# Nanobody design against a YqcC family protein

The target is a YqcC family protein from Neptunicella marina.

Target sequence: MNDKDIYLITKYLLTELERHLVASHKWQIAPLDIHQLNSTAPFSCDVMPFENWLQFIFIPKMHVLVDAKHPLPSNMQLLPMAEQSWAGESNLQALLSVLEQFDLHYAGDNA

Starting nanobody, numbered sequentially along the chain: QVQLQESGGGLVQAGGSLRLSCAASAAGFIIYQMGWYRQAPGKERAAAAAAYYGGTTVAADSVKGRFTISRDNAKNTVYLQMNSLKPEDTAVYYCAALAVGLEILGYWGQGTQVTVSS

Predicted complex (target, then binder):
């Protein structure tokens, strides 16, 4: 996969992630406390729910990286985190599939 | 830095319409979220509607079907079309933006009064 394809794929996946978070009622429009928004933990699981980290940290930061064509993270393992965080919930197949696609594309320099 | 400029509030009869606008200027930031929040007297500030950089819009259930948010990304401007206004829509309406660069920063406008008379 060339560098141009990864940015296009990432834009697509970010849009899909946002759409499915909204559809799954995991999207909030009330702003978080600023301390939660600037946490230094990779997934910020100690200060916010995973869906809030996706909405307020992951997605916006990824847009910055994609727009600037900066190197993108690798080995994210978003699907395992989602499966732990949303254990016992049903009807999340589409949302989990998007997170799996992130993990597959970003694991992927080994091809 | 991010600066927000709001316009469009005022007094209107029940059943009427108003259009709010909010323009953001931001060097060095993506304005990821722009939205409208409202605070009625004695109540906490609550979300009305928001629009996002990727094109998604959301609205609170209490205004769904009556309020429509739209966003012009080229101008970093969001519009709230408010139709079929009710007295319970009376509140101060705040534009808010979530700006993303090296940091993630939240910004609020000064607020604009919307008053719906019965």
């Amino acid at each position: 996969m060339n560098d141009k394809d990864i940015y296009l794929i990432t834009k697509y996946l970010l849009t899909e992630l946002e759409r499915h978070l909204v559809a799954s009622h995991k999207w909030q429009i009330a702003p978080l406390d600023i301390h939660q928004l600037n946490s230094t933990a990779p997934f910020s699981c100690d200060v916010m729910p995973f869906e809030n980290w996706l909405q307020f940290i992951f997605i916006p930061k990824m847009h910055v990286l994609v727009d600037a064509k900066h190197p993108l993270p690798s080995n994210m393992q978003l699907l395992p985190m989602a499966e732990q965080s949303w254990a016992g919930e049903s009807n999340l197949q589409a949302l989990l599939s998007v997170l799996e696609q992130f993990d597959l594309h970003y694991a992927g320099d080994n091809a | 830095q991010v600066q927000l400029q709001e316009s469009g509030g005022g007094l209107v009869q029940a059943g009427g319409s108003l259009r709010l606008s909010c323009a953001a200027s931001a060097a060095g930031f993506i304005i990821y979220q722009m939205g409208w929040y409202r605070q009625a007297p004695g109540k906490e500030r609550a979300a009305a509607a928001a629009a996002y950089y990727g094109g998604t819009t959301v609205a609170a259930d209490s205004v769904k079907g009556r309020f429509t948010i739209s966003r012009d990304n080229a101008k970093n401007t969001v519009y709230l079309q408010m139709n079929s206004l009710k007295p319970e829509d009376t509140a101060v309406y705040y534009c808010a933006a979530l700006a993303v660069g090296l940091e993630i920063l939240g910004y609020w406008g000064q607020g604009t009064q919307v008053t719906v008379s019965s």

All structures and binding effects described here are computed predictions, not laboratory measurements.

## Trial 1: p.Tyr53Leu and p.Thr56Ile

With p.Tyr53Leu and p.Thr56Ile in CDR2, the binder is predicted to hold the target far less firmly. In the starting design, which is the parent sequence here, Tyr53 rests on target His63 and hydrogen-bonds to target Asp67, while Thr56 bonds to target Glu18. Both replacements lack a hydroxyl for these acidic partners, which may be why no reliable pose emerges.

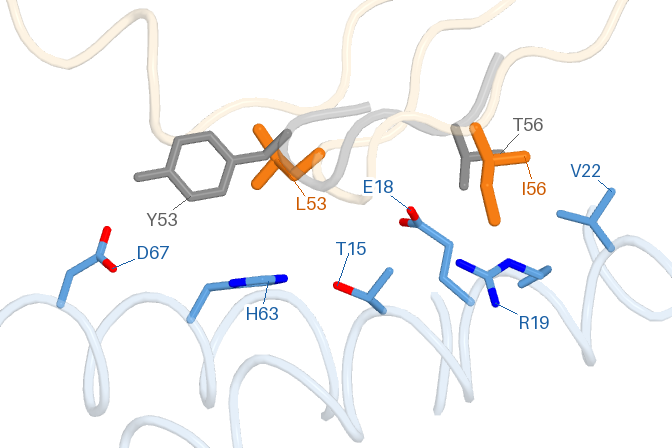
Overlay of p.Tyr53Leu and p.Thr56Ile on the parent pose near target Glu18, His63 and Asp67, with old side chains gray, new ones orange and target residues blue. In every panel, a dashed line is a polar contact in that particular model; only those that persist from model to model count as bonds in the text.

## Trial 2: p.Tyr53His and p.Val100Glu

Carrying p.Tyr53His and p.Val100Glu, the binder underperforms the parent sequence in the prediction and cannot be placed with confidence. Histidine is shorter than tyrosine and may not reach target Asp67. In CDR3, Val100 sits against target Pro60, Lys61 and Val64, a largely nonpolar patch where a carboxylate could be costly to bury.

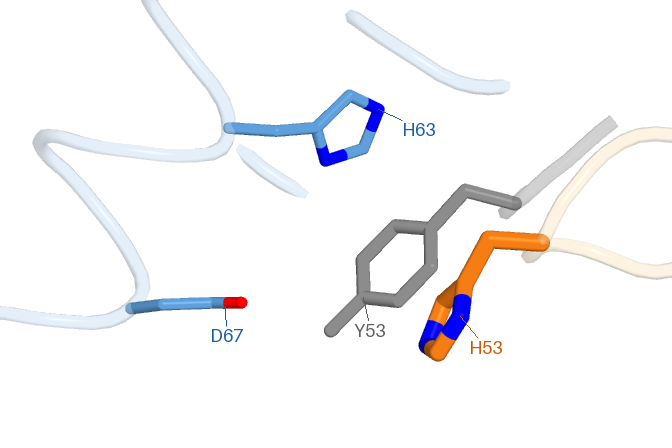
Overlay of p.Tyr53His on the parent pose, beside target His63 and Asp67.

## Trial 3: p.Tyr53Phe

With p.Tyr53Phe alone, predicted affinity falls sharply, and the model finds no dependable pose. Phenylalanine retains the ring that lay against target His63 and lacks only the hydroxyl. This points to the hydrogen bond with target Asp67 as an important anchor.

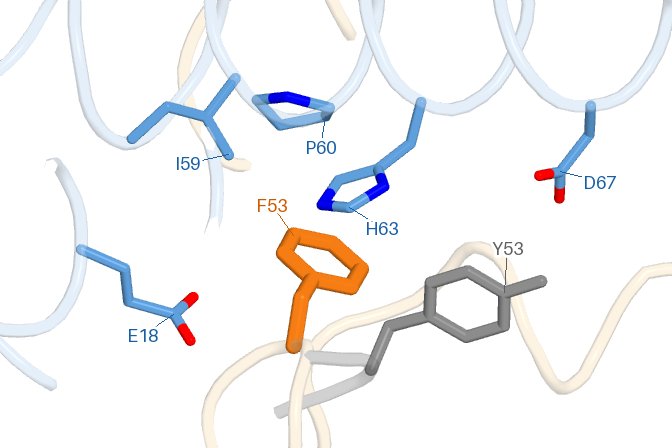
Overlay of p.Tyr53Phe on the parent pose, near target Pro60, His63 and Asp67.

## Trial 4: p.Thr57Leu and p.Leu102Gln

Set against the parent sequence, the p.Thr57Leu and p.Leu102Gln variant is predicted to bind tighter. The mutated sites do not explain this: CDR2 position 57 has no lasting target contact before or after, and CDR3 position 102 keeps its backbone hydrogen bond to target Lys61.

Elsewhere, binder Tyr52 switches its hydrogen bond from target Trp27 to Gln55, and binder Leu98 reaches target Leu37. Binder Tyr32 and Ala50 lose touch with target Trp27 and Ile29, respectively. Both mutations enter the parent sequence.

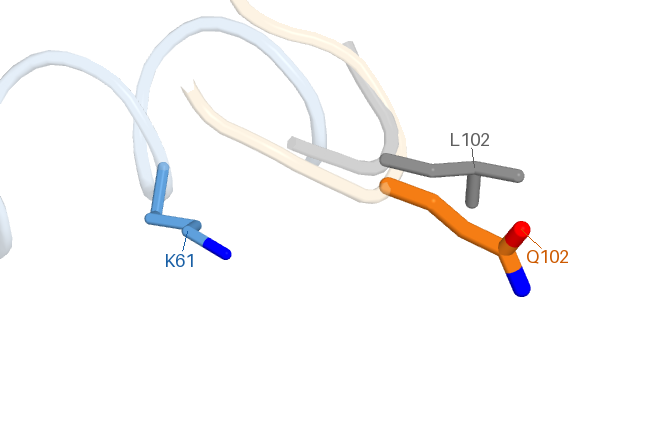
Close-up of p.Leu102Gln beside target Lys61.

## Trial 5: p.Val58Leu and p.Gln102Gly

For the p.Val58Leu and p.Gln102Gly variant, computed affinity holds about steady. Leu58 in CDR2 lies against target Ile29 as valine did, while Gly102 loses the backbone bond to target Lys61 and only grazes it. Binder Tyr32 regains target Trp27, and binder Leu98 leaves target Leu37. Gains and losses may cancel, and the parent sequence is unchanged.

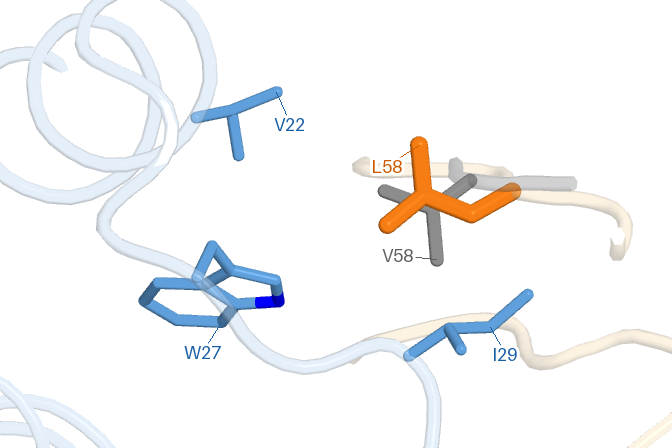
Close-up of p.Val58Leu among target Val22, Trp27 and Ile29.

## Trial 6: p.Ile30Glu and p.Tyr32Val

With p.Ile30Glu and p.Tyr32Val in CDR1, the modelled binder grips the target much less firmly and has no trustworthy pose. In the parent sequence, Ile30 touches target His63, Val64 and Asp67, so glutamate could bring like charges together. Tyr32 now hydrogen-bonds to the backbone of target Gln55 and covers target Ile59, Pro60 and His63. Valine has neither its reach nor its hydroxyl.

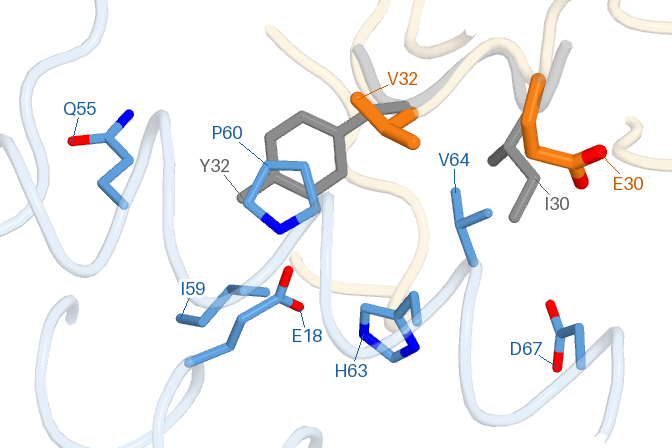
Close-up of p.Ile30Glu and p.Tyr32Val with target Gln55, Pro60, His63, Val64 and Asp67.

## Trial 7: p.Tyr32Leu and p.Ala59Pro

The binder bearing p.Tyr32Leu and p.Ala59Pro is predicted to underperform the parent sequence badly. Leu32 lacks the bond to target Gln55 and settles against target Ile57, Pro60 and Lys61. In CDR2, Pro59 loses the faint contact alanine had with target Ile29.

The pose shifts, with binder Ala47 and Ala50 meeting target Pro31 and binder Ile30 leaving target His63. The missing tyrosine bond is a plausible cause, though proline may also strain the backbone.

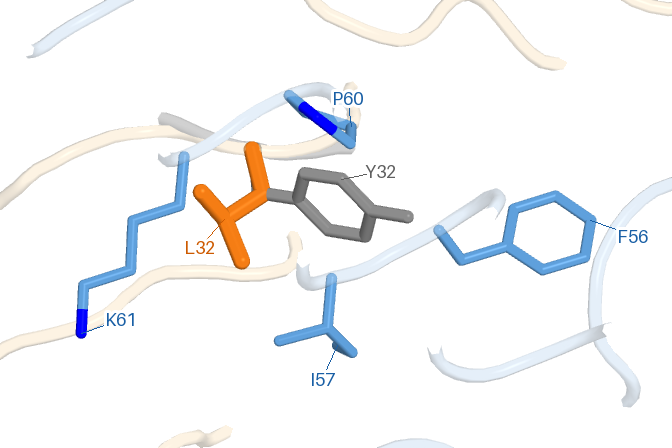
Close-up of p.Tyr32Leu near target Ile57, Pro60 and Lys61, with the old binder laid onto the new pose.

## Trial 8: p.Tyr52Gly and p.Val100Phe

Given p.Tyr52Gly and p.Val100Phe, expected affinity drops steeply, and the binder's placement becomes uncertain. Glycine removes the CDR2 side chain that leans on target Trp27 and hydrogen-bonds to target Gln55. Phenylalanine may be too bulky for the spot valine fills against target Pro60 and Val64. Either could be responsible.

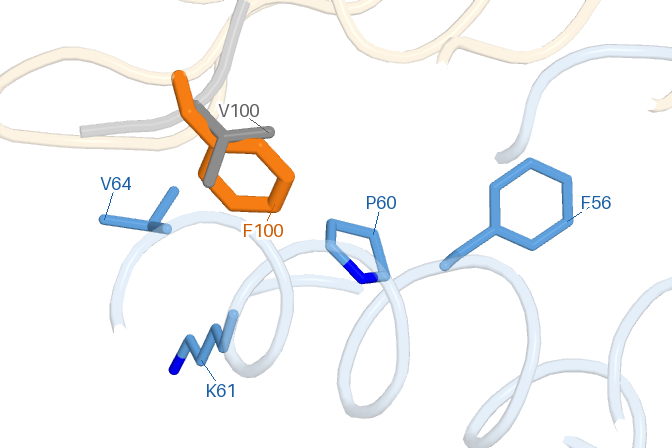
Close-up of p.Val100Phe with target Phe56, Pro60, Lys61 and Val64.

## Trial 9: p.Ile30Leu and p.Gln33Ala

Compared with the parent sequence, the p.Ile30Leu and p.Gln33Ala variant binds tighter in the model. In CDR1, Leu30 keeps target Val64 but gives up His63 and Asp67, and Ala33 loses glutamine's marginal contact with target Ile29 and Phe56.

Binder Tyr32 now also presses on target Gln55, and binder Tyr52 gains a hydrogen bond to the backbone of target Ile29. Backbone bonds from binder Gln102 to target Lys61 and from binder Ile104 to target Asn38 disappear. A smaller residue 33 may let the tyrosines seat better, although its effect is not isolated. Both mutations carry forward.

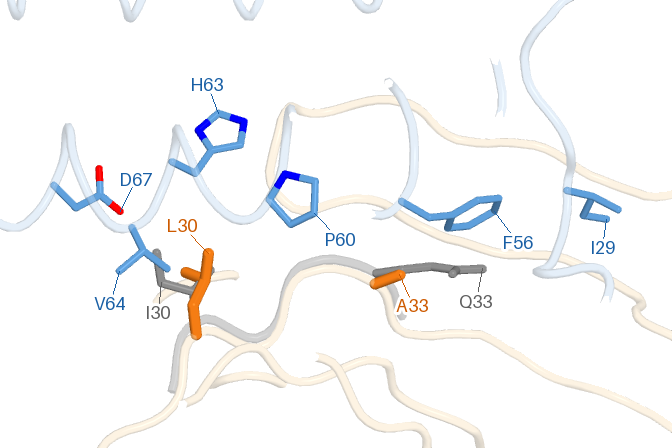
Close-up of p.Ile30Leu and p.Gln33Ala with target Ile29, Phe56, His63, Val64 and Asp67.

## Trial 10: p.Tyr53Asp and p.Leu98Arg

For the p.Tyr53Asp and p.Leu98Arg variant, predicted affinity declines heavily, with no convincing pose. Aspartate replaces the hydrogen-bond donor facing target Asp67 with a like charge. In CDR3, arginine brings a charge to where Leu98 meets target Pro31 and Phe56. Both look chemically mismatched.

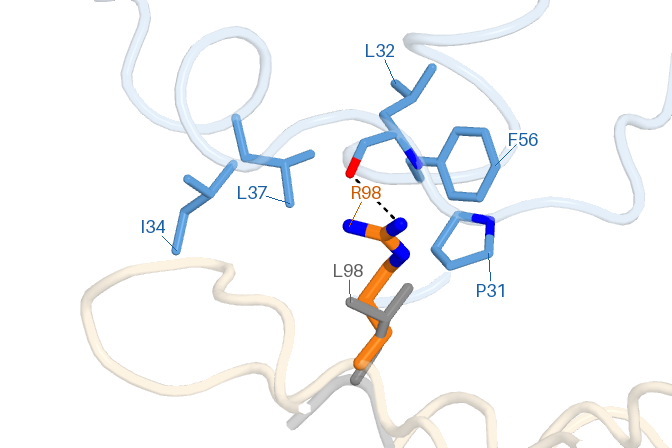
Close-up of p.Leu98Arg with target Pro31, Leu37 and Phe56.

## Trial 11: p.Tyr32Phe and p.Val58Met

With p.Tyr32Phe and p.Val58Met, the binder is expected to hold the target far more loosely. It adopts a different pose: Phe32 lies against target Ile57, Phe58 and Lys61, and Met58 moves from target Ile29 to target Leu32, Asp33 and Ile34. Phenylalanine cannot bond to the backbone of target Gln55, which suggests that a ring alone is insufficient, though the methionine may contribute.

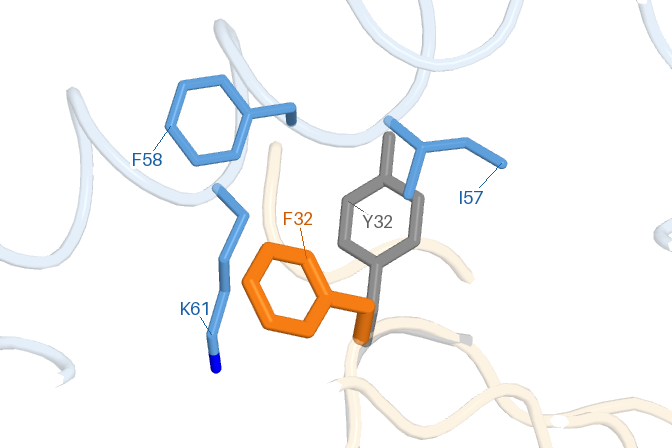
Close-up of p.Tyr32Phe beside target Ile57, Phe58 and Lys61, with the old binder laid onto the new pose.

## Trial 12: p.Tyr52Leu and p.Tyr53Arg

Assessed with p.Tyr52Leu and p.Tyr53Arg, the binder falls far short of the parent sequence in predicted binding and lacks a reliable pose. Leucine cannot reproduce the side-chain hydrogen bonding of Tyr52, which links to target Gln55 and the Ile29 backbone. Arginine could in principle pair with target Asp67, but there is no sign that it compensates.

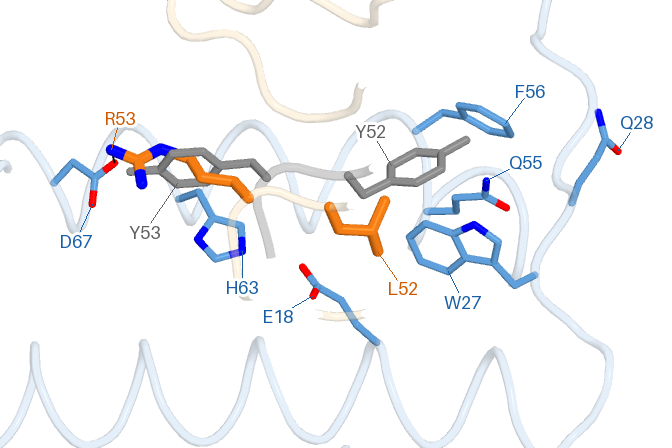
Close-up of p.Tyr52Leu and p.Tyr53Arg with target Trp27, Gln55, His63 and Asp67.

## Trial 13: p.Tyr53Glu and p.Thr56Pro

After p.Tyr53Glu and p.Thr56Pro, affinity is predicted to decrease greatly. The binder docks differently, with Glu53 leaving target His63 and Asp67 to touch target Val64 and form a salt bridge with target Lys61. Thr56 had bonded to target Glu18 through both side chain and backbone, whereas proline has no hydroxyl or amide hydrogen and makes no steady contact. The salt bridge apparently cannot offset these losses.

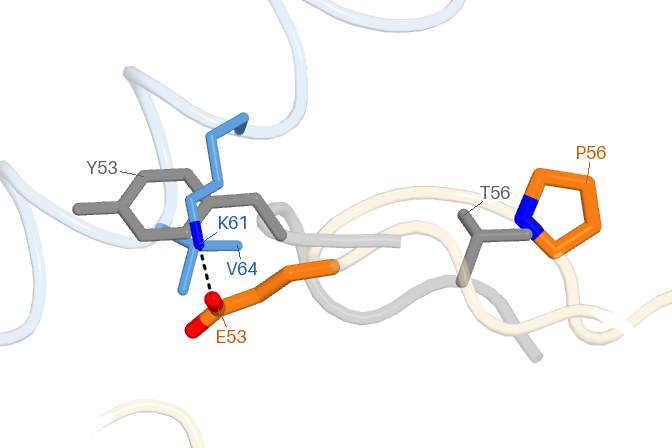
Close-up of p.Tyr53Glu and p.Thr56Pro with target Lys61 and Val64, the old binder laid onto the new pose.

## Trial 14: p.Tyr32Asn and p.Gly54Asn

Relative to the parent sequence, the p.Tyr32Asn and p.Gly54Asn variant is computed to bind much more weakly, and its pose is unresolved. Asn32 can hydrogen-bond but is probably too short to reach target Gln55 while covering Ile59 and Pro60. Asn54 adds bulk in CDR2 where glycine only brushed target Glu18 and His63.

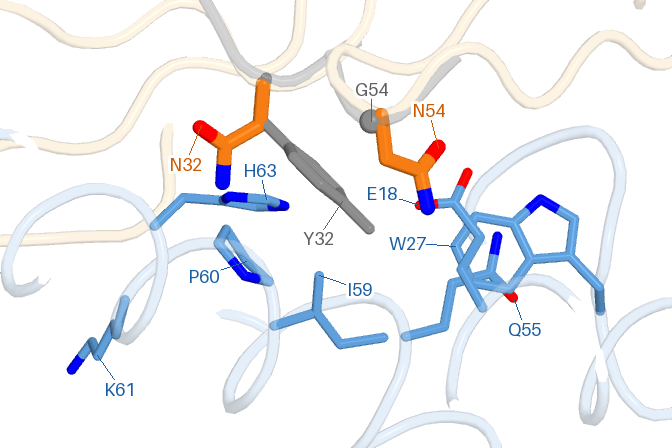
Overlay of p.Tyr32Asn and p.Gly54Asn on the parent pose, near target Glu18, Gln55, Pro60 and His63.

## Trial 15: p.Tyr32Asn and p.Tyr53Ser

For the p.Tyr32Asn and p.Tyr53Ser variant, modelled affinity declines sharply, again without a credible pose. Serine keeps a hydroxyl but holds it close to the backbone, probably out of range of target Asp67. Small polar residues seem unable to replace the rings that cover target Pro60 and His63.

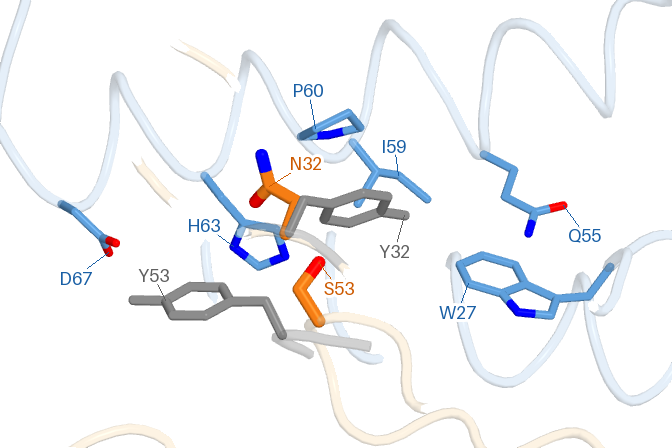
Overlay of p.Tyr32Asn and p.Tyr53Ser on the parent pose, near target Gln55, Pro60, His63 and Asp67.

## Trial 16: p.Tyr32Met

With p.Tyr32Met alone, the binder is predicted to hold the target much less firmly. The pose changes, and Met32 trades target Gln55, Ile59 and Pro60 for target Ile57, Phe58 and Lys61, as phenylalanine did. This single mutation isolates the importance of position 32. Along with the earlier variants, it suggests that tyrosine's ring and hydroxyl together fix the binder's orientation.

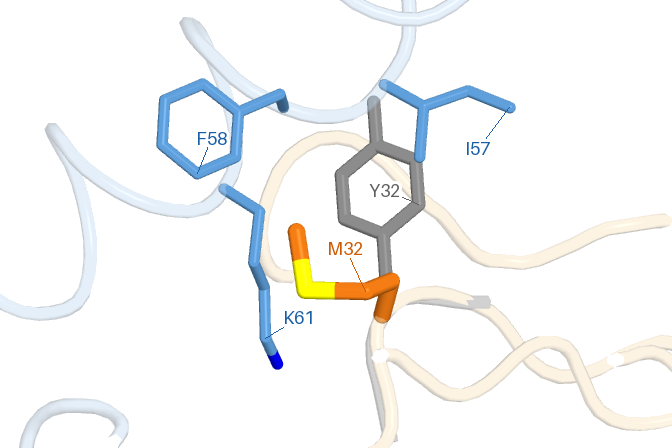
Close-up of p.Tyr32Met beside target Ile57, Phe58 and Lys61, with the old binder laid onto the new pose.

## Trial 17: p.Val58Leu

Assessed with only p.Val58Leu, the binder outperforms the parent sequence in predicted binding. Leucine keeps the contact with target Ile29, and binder Ala50 joins it there, while binder Thr56 leaves target Trp27. The longer side chain may enclose Ile29 more snugly. Trial 5 showed no net gain, but it included p.Gln102Gly and used an earlier parent. The mutation is kept.

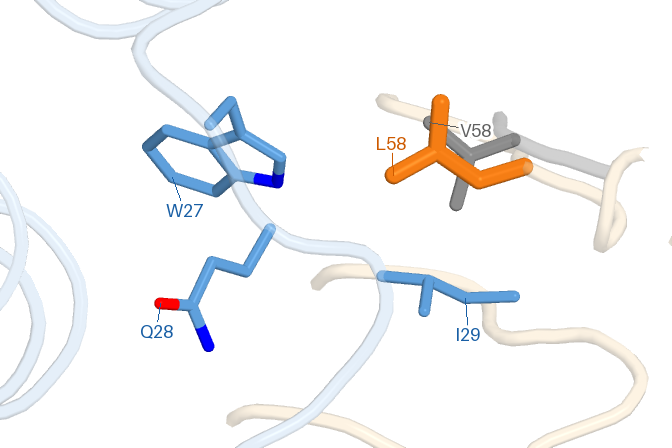
Close-up of p.Val58Leu with target Trp27, Gln28 and Ile29.

## Trial 18: p.Leu58Glu and p.Ile104Phe

With p.Leu58Glu and p.Ile104Phe, expected affinity decreases markedly. Glu58 still touches target Ile29 but places a charge against that nonpolar side chain. In CDR3, Phe104 keeps isoleucine's contacts with target Ile57 and Lys61, adds target Leu37, Phe56 and Pro60, and makes a backbone bond to target Asn38.

The pose shifts, however, and binder Leu98 loses target Phe56. The larger ring may crowd its neighbor, or the charge may outweigh the added packing.

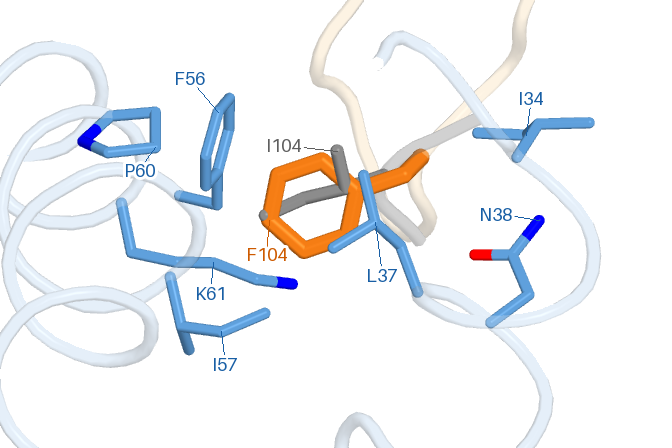
Close-up of p.Ile104Phe among target Leu37, Asn38, Phe56, Ile57, Pro60 and Lys61.

## Trial 19: p.Gly54Leu and p.Leu105Met

Measured against the parent sequence in the model, the p.Gly54Leu and p.Leu105Met variant binds more weakly. Leu54 meets target Thr15 and His63, where glycine only skimmed target Glu18. In CDR3, Met105 loses leucine's slight contact with target Asn38.

Binder Tyr32 exchanges packing on target Gln55 for His63, and binder Thr56 loses its backbone bond to target Glu18. A side chain at 54 may nudge CDR2 out of place. Neither mutation is kept.

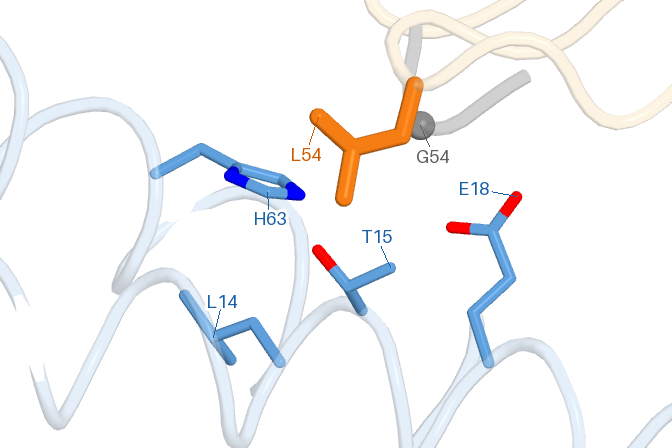
Close-up of p.Gly54Leu with target Leu14, Thr15, Glu18 and His63.

## Final design

The best design is the parent sequence from trial 17, carrying p.Ile30Leu, p.Gln33Ala, p.Thr57Leu, p.Val58Leu and p.Leu102Gln. It is predicted to bind far better than the starting nanobody, with a confidently modelled interface.

Final sequence: QVQLQESGGGLVQAGGSLRLSCAASAAGFLIYAMGWYRQAPGKERAAAAAAYYGGTLLAADSVKGRFTISRDNAKNTVYLQMNSLKPEDTAVYYCAALAVGQEILGYWGQGTQVTVSS

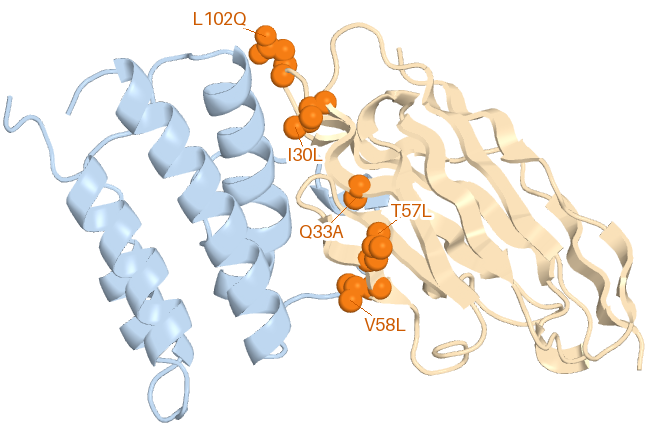
The final complex, with the target pale blue, the binder pale orange and side chains that differ from the start as orange spheres.

## What the predictions favor

The predictions favor tyrosine at binder positions 32 and 53, where single mutations are very costly. Tyr32 covers target Ile59 and Pro60 and bonds to the Gln55 backbone, while Tyr53 rests on target His63 and bonds to Asp67. Binder Tyr52, facing target Trp27, Ile29 and Gln55, and binder Thr56, facing target Glu18, also appear to need their hydroxyls, though they are only tested alongside other mutations.

Around these anchors, the model prefers moderately sized aliphatic residues: binder Leu58 on target Ile29, Leu30 on target Val64, Leu98 on target Leu37 and Phe56, Val100 on target Pro60 and Val64, and Ile104 on target Ile57 and Lys61. Binder Ala33, Leu57 and Gln102 arrive in favorable pairs, but their individual value is unknown.

On the evidence of paired mutations, the predictions argue against charges at binder positions 30, 58, 98 and 100, phenylalanine at 100 or 104, and added bulk at 54. New contacts tend not to help when they come with a displaced pose or cost the anchoring hydrogen bonds.